# Side-chain replacements in a minibinder against a DUF4364 family protein

The target is a DUF4364 family protein from Caldicellulosiruptor.

Target sequence: MADEFNEIHTLAQNKLIILFFLSKINIPIPIQQLDEFVLSTKYMNFFEYQQYLKELEAQKLIHKYDDEIRTYIEISQTGRDVLNILLDLLPKATVEEVEEYIKKNYRRIKLNTEIYSDYKILSPTEYIVICSLREGNSVLFEIKVNVPHVEIAKRICKNWSKNAETVYRLLFENLARNHEEPEKDQ

Starting binder sequence: SDEEDAAKFVRSLLSVLRLILMNPNASEEVKKYYMKEVVAVFKNATPETYAEAADEIKELAREFLEKNN

The two are predicted to dock like this:
């Protein structure tokens, strides 16, 4: 293939790289995980990437949705169909590089998607910590904690990453069980 | 400019492919035919012809819609 055609198709290729990454990840992920992929691989500069995202969303090839903490992104079914039609525009080396990035990073991306926390500053003495636990596309639970000091907010976030599932189990055991079970076995 | 023409061209390509895919009336055979024609226009275009090729893709979309309203 002539180099001139490869350069001519660069805009289409860059949009397809975004769709391909999201297709291979195959779960909604925080936009920050896609941002890291773009910054790490440098197929496009960050300004171009932001424009491509706006256009892909306007064309309904990707979906975004928010929770109180983060914006999530995923490829739409139409986006998958368009990607499959145009897949041969992606150089084989590019496909292999994206697949290798995902292979190396998938566990981290999934963990960062499923167990997340952050805090917001409301005043010098008031911080709201938001902690979430997800399984795939579903939120299992989310908590908000009002604390007076940033050090406590940071500690909650750090401990959430280690303890989220334990906190969830305790919440379920104490709140979701039938309260008329005083003879609960050990 | 050539960059604006290329961006318009890629937007037209993706928009028209989506339009064909989402049509509830056309058969899969008709969708396949038009998508193949649209992709061929894209693959044959050069920087000098992007504006013309984008218009050709739009015309294919108009023809598709007329036949499948």
């Amino acid at each position: 293939m002539a180099d001139e055609f490869n350069e001519i198709h660069t805009l289409a290729q860059n949009k397809l790289i975004i769709l391909f990454f999201l297709s291979k990840i195959n779960i909604p992920i925080p936009i920050q995980q896609l941002d890291e992929f773009v910054l790490s691989t440098k197929y496009m500069n960050f300004f171009e990437y932001q424009q491509y995202l706006k256009e892909l969303e306007a064309q309904k090839l990707i979906h975004k949705y928010d929770d109180e903490i983060r914006t999530y992104i995923e490829i739409s079914q139409t986006g998958r169909d368009v990607l499959n039609i145009l897949l041969d525009l992606l150089p084989k080396a590019t496909v292999e590089e994206v697949e290798e990035y995902i292979k190396k990073n998938y566990r981290r991306i999934k963990l960062n998607t499923e167990i997340y926390s952050d805090y917001k500053i409301l005043s010098p003495t008031e911080y709201i910590v938001i902690c979430s636990l997800r399984e795939g596309n579903s939120v299992l639970f989310e908590i908000k904690v009002n604390v007076p000091h940033v050090e406590i907010a940071k500690r909650i976030c750090k401990n959430w990453s280690k303890n989220a599932e334990t906190v969830y189990r305790l919440l379920f055991e104490n709140l979701a069980r039938n309260h008329e079970e005083p003879e609960k076995d050990q | 400019s050539d960059e604006e023409d290329a961006a318009k061209f890629v937007r037209s390509l993706l928009s028209v492919l989506r339009l064909i895919l989402m049509n509830p009336n056309a058969s899969e055979e008709v969708k396949k035919y038009y998508m193949k024609e649209v992709v061929a226009v894209f693959k044959n275009a050069t920087p000098e012809t992007y504006a013309e090729a984008a218009d050709e893709i739009k015309e294919l979309a108009r023809e598709f819609l007329e036949k499948n309203n």

All structures and outcomes described here come from prediction rather than measurement.

1. Binding after M22R is predicted to be weaker. M22, on the binder's first helix, only grazes target T78, and with arginine there the binder cannot be placed reliably on the target. So light a contact does little to explain the result. The starting design remains the parent sequence, the best design so far, on which the next replacement is made.

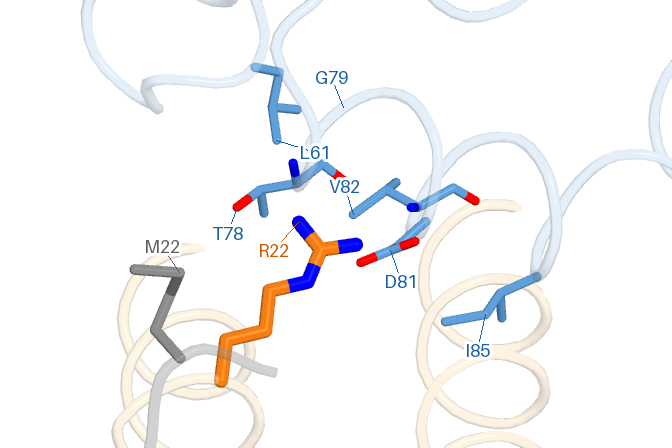
M22R is overlaid on the parent's pose near target T78, D81 and I85, with the old side chain gray, the new one orange and target residues blue. Throughout, dashed lines are the polar contacts of just the one model drawn; the text goes by what most predictions agree on, which may be fewer bonds.

2. Per the model, L14F probably enhances recognition of the target. Leucine at this first-helix position rests against target L61 alone, whereas phenylalanine also reaches A12, K15, L16, V82 and L86. Binder R18 gains packing against target Q59 as well. The larger ring appears to fill a mostly nonpolar pocket that leucine leaves partly empty. L14F enters the parent sequence.

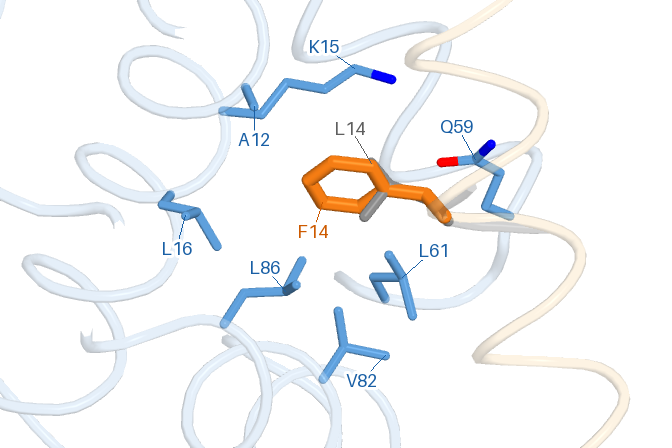
L14F is shown among target A12, K15, L16, L61, V82 and L86.

3. The V10I+L21E variant shows greatly reduced predicted binding. In the parent, binder V10 sits against target L11 and A12, and binder L21 against target D81, V82 and I85. The variant yields no dependable complex. Glutamate would bring a negative charge beside D81 and two nonpolar side chains, while isoleucine might crowd the space that valine fits. Either could be responsible, and neither is kept.

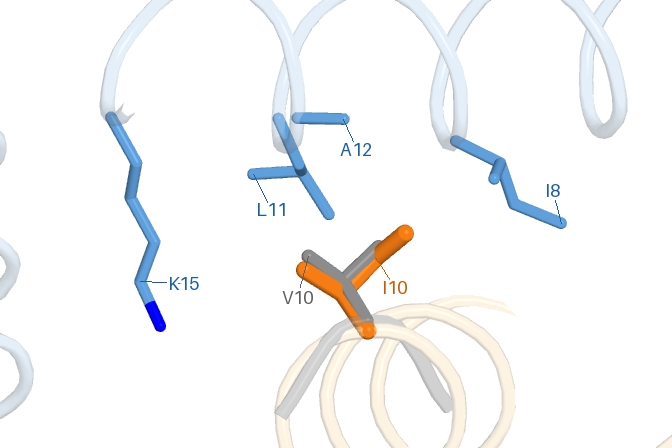
V10I is shown beside target I8, L11, A12 and K15.

4. Introducing E48D+Y50M into the binder increases its predicted affinity. Both positions lie on the third helix. Residue 48 has no lasting contact with the target in either form, and residue 50 leans on target I8 both before and after. Flexible methionine may fit that branched side chain better than tyrosine does, but the contacts do not show why the pair helps or which member matters. Both are carried forward.

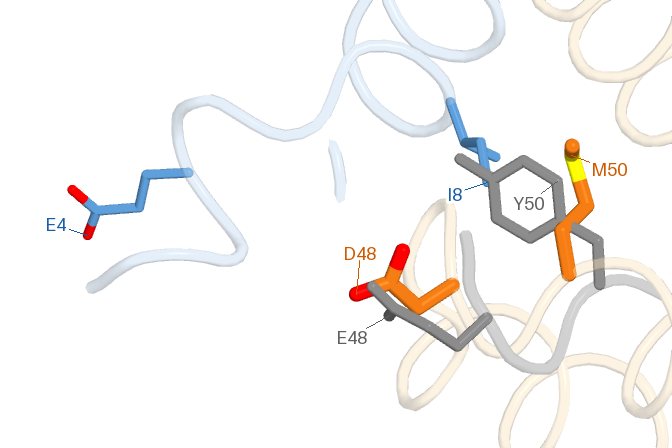
E48D+Y50M is shown with target E4 and I8.

5. Binding after D2V is expected to be about the same. D2, at the beginning of the binder's first helix, makes no persistent contact, while valine settles against target E4. A small nonpolar group touching a charged residue probably buries too little surface to matter. The parent sequence keeps D2.

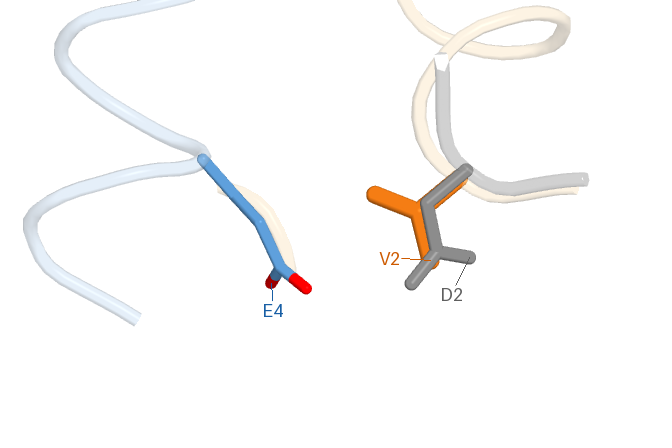
D2V is shown next to target E4.

6. Per the model, E3G probably leaves recognition of the target intact. Binder E3, on the first helix, lies close to the similarly charged target E7, which glycine merely brushes. Any relief of repulsion may be offset by glycine's poor helix propensity, or the repulsion may be mild to begin with. The replacement is not adopted.

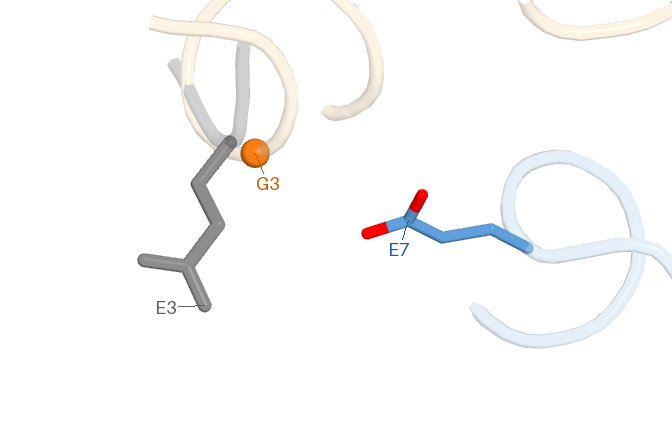
E3G is shown next to target E7.

7. The F14L variant shows reduced binding in the prediction. Restoring leucine preserves the contact with target L61 but gives up A12, K15, L16, V82 and L86. Elsewhere on the first helix, binder V10, R18 and M22 lose their packing against target L11, Q59 and T78, respectively. This mirrors round 2 and suggests that the ring helps seat the whole helix. F14 stays.

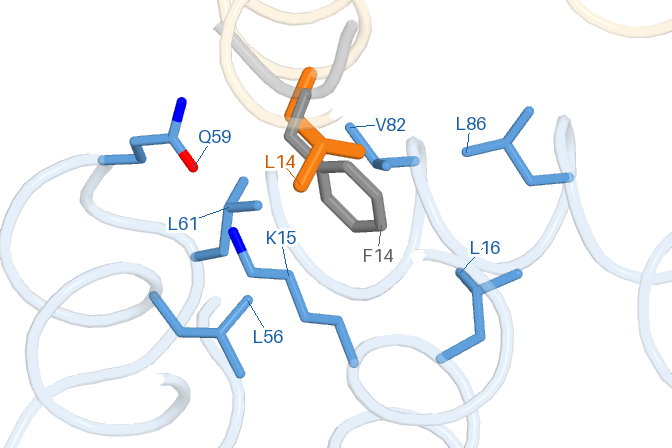
F14L is shown among target K15, L16, L61, V82 and L86.

8. Introducing F42L+P47L sharply decreases the binder's computed affinity. In the parent, F42 on the second helix lies against target I8, A12 and L89, while P47 on the third just reaches I8. The variant has no reliable bound arrangement. Leucine may cover the nonpolar patch less fully than phenylalanine, and losing proline may alter how the third helix begins. These effects cannot be separated, and both replacements are dropped.

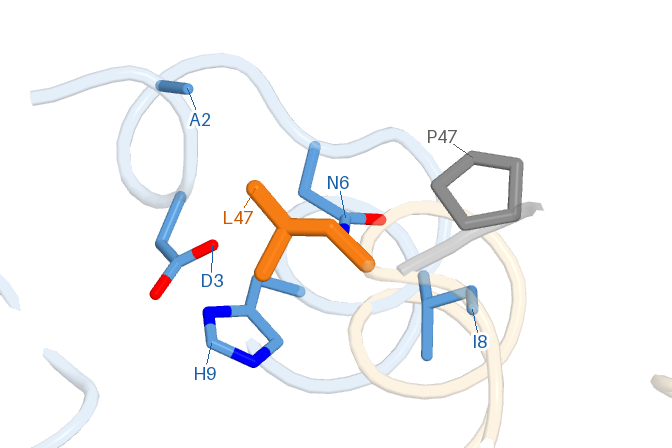
P47L is overlaid on the parent's pose near target N6, I8 and H9.

9. Binding after A7L+F9Y is modelled as weaker. On the first helix, leucine turns the glancing contact of A7 with target L11 into closer packing, and residue 9 stays against target I8. Binder L21 gains target T78, but binder F42 loses target A12. The added bulk or the tyrosine hydroxyl may shift the helices, though neither replacement can be singled out. The parent sequence is unchanged.

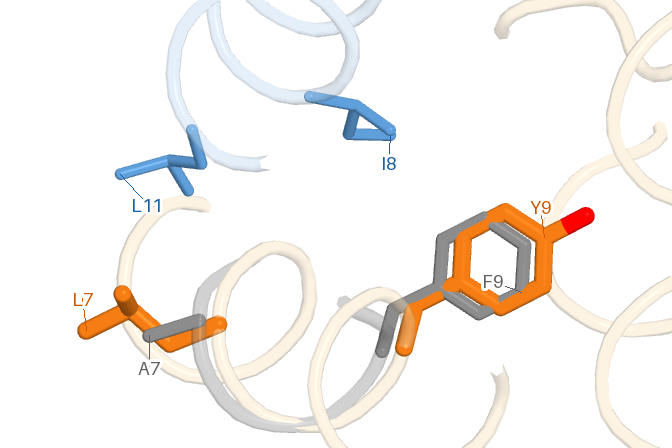
A7L+F9Y is shown with target I8 and L11.

10. Per the model, M22R probably enhances recognition of the target. In this parent, binder M22 rests on target T78. Arginine touches it more lightly, and binder F14 loses target A12, so the contacts do not account for the gain. The same replacement fares worse in round 1, on a sequence without L14F, E48D and Y50M, which suggests that its effect depends on the rest of the binder. R22 joins the parent sequence.

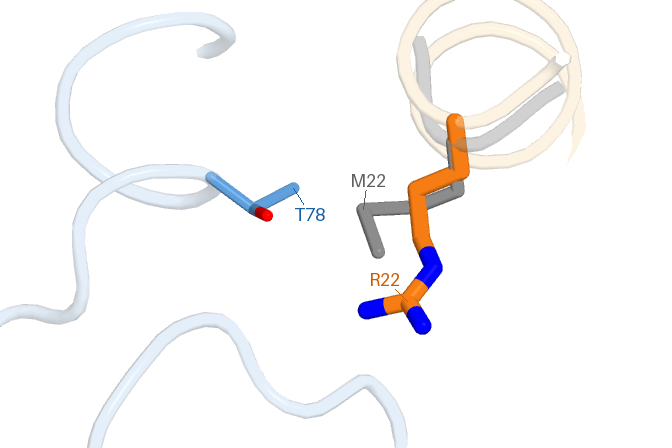
M22R is shown beside target T78.

11. The F42W variant shows reduced predicted binding. On the parent's second helix, F42 meets target H9, A12 and L89 and forms a backbone hydrogen bond with H9. Tryptophan keeps A12 and L89 but trades both H9 interactions for packing against I8. Binder P47 gains target M1, while binder F14 and L17 lose target L56 and I85, respectively. The bulkier ring plausibly displaces the first helix from its seat. F42 is retained.

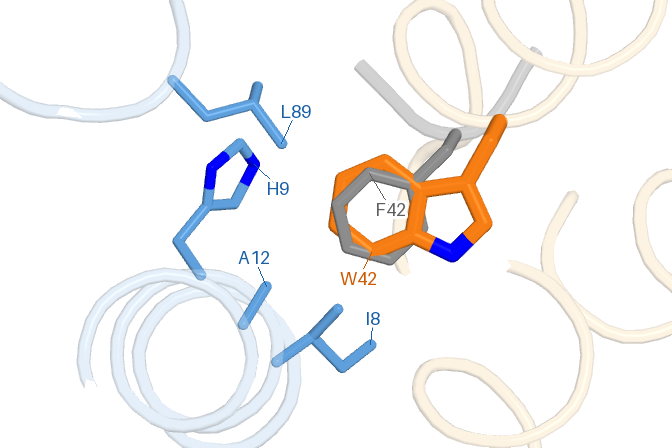
F42W is shown among target I8, H9, A12 and L89.

12. Introducing R18A into the binder increases its modelled affinity. R18, on the first helix, donates a hydrogen bond to the backbone of target Q59 and lies along K60 and T78, but this puts its positive charge near that of K60. Alanine only skims target Q59, L61, T78 and V82. The surrounding contacts rearrange: binder F14 exchanges target L56 for A12, and binder L21 and R22 gain target T78 and K60, respectively, while binder L17 loses target I85 and binder F42 loses its packing on target H9. Relief from repulsion and crowding may outweigh the lost hydrogen bond. A18 is carried forward.

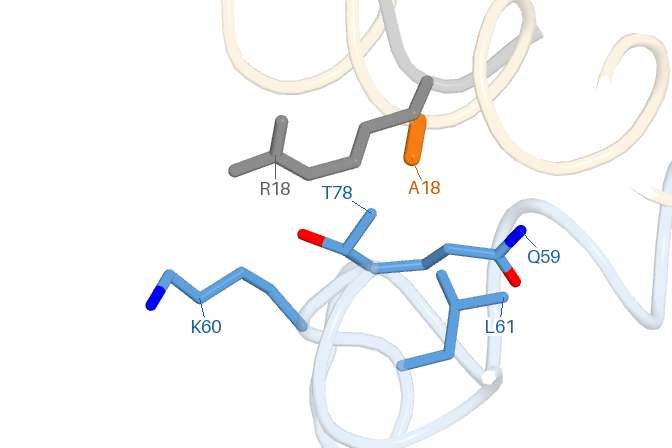
R18A is shown with target Q59, K60, L61 and T78.

13. Binding after V30A is predicted to be essentially the same. Neither valine nor alanine at this second-helix position makes sustained contact with the target, and the binder's fold seems to tolerate the smaller side chain. The parent sequence keeps V30.

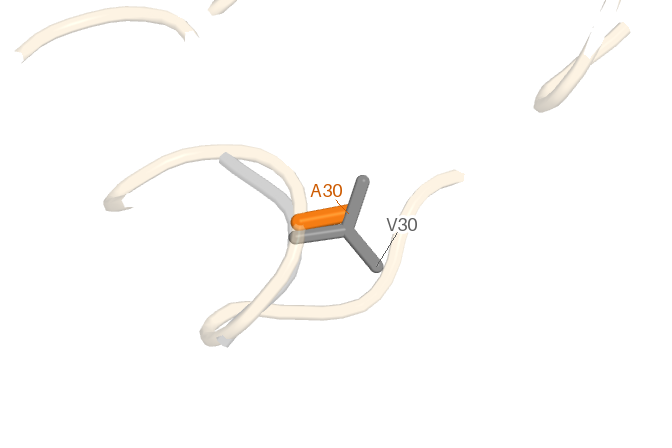
V30A is shown with no target residue near enough to draw.

14. Per the model, D2E+F14R probably impairs recognition of the target severely. In the parent, binder D2 lies against target E4 despite their like charges, and F14 occupies the pocket formed by target A12, K15, L16, L61, V82 and L86. No trustworthy complex emerges for the variant. F14R is the likelier cause, since it would bury a positive charge among nonpolar residues and beside K15, but the conservative D2E is not tested alone. Neither is kept.

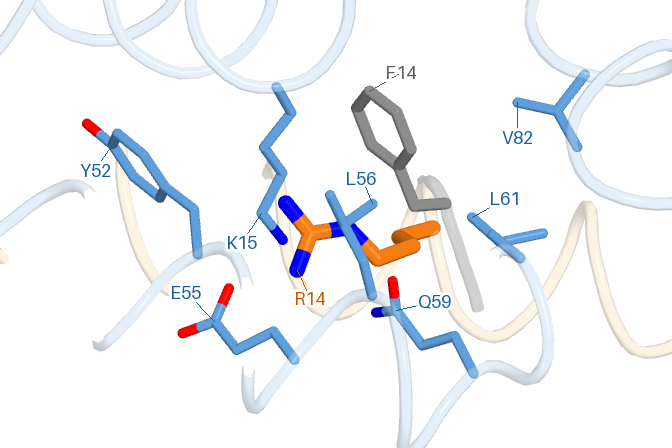
F14R is overlaid on the parent's pose near target K15, E55, L56, L61 and V82.

15. The A7L variant shows roughly unchanged predicted binding. Leucine on the first helix again lies against target L11, which alanine hardly reaches, and binder F42 gains target A12. The extra contacts bring no clear benefit. This points toward F9Y, or the combination, as the difficulty in round 9, although the parent sequence differs between the two rounds. A7 stays.

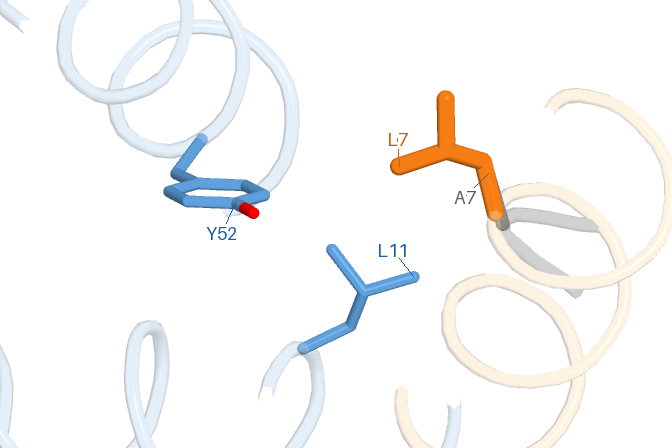
A7L is shown beside target L11 and Y52.

The best design overall is the one from round 12. It carries L14F+R18A+M22R+E48D+Y50M, has a confidently modelled interface, and is predicted to bind far better than the starting design.

Final binder sequence: SDEEDAAKFVRSLFSVLALILRNPNASEEVKKYYMKEVVAVFKNATPDTMAEAADEIKELAREFLEKNN

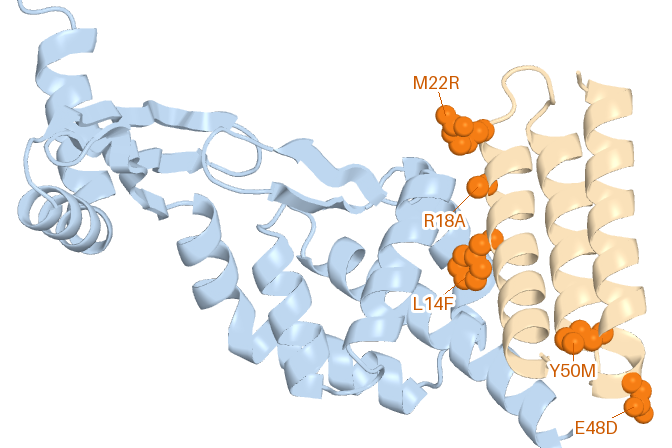
The whole final complex is shown with the target pale blue, the binder pale orange and the side chains that differ from the start as orange spheres.

The predictions favor a mostly nonpolar binding face built around phenylalanine at binder position 14, which fills the pocket around target L16, L61, V82 and L86 more fully than leucine. Around it, the binder's L13, L17, L21, M35 and V39 cover the surface formed by target V82, I85 and L86. Binder F9, V10, F42 and M50 gather around target I8, with F42 also reaching L89. At position 42, phenylalanine is preferred to the larger tryptophan.

The favored design keeps its polar interactions at the margins: binder R11 and K43 form salt bridges with target E55 and D88, respectively, and binder S15 forms a hydrogen bond with target Q59. Alanine is preferred to arginine at binder position 18, near target K60, while arginine at 22 helps only in the later background. The single replacements tried at binder positions 2, 3, 7 and 30 make little difference.

The predictions most strongly disfavor variants that put a charge at binder position 14 or 21, or that replace F42 and P47 together with leucine, although each of these warnings rests on a pair of replacements.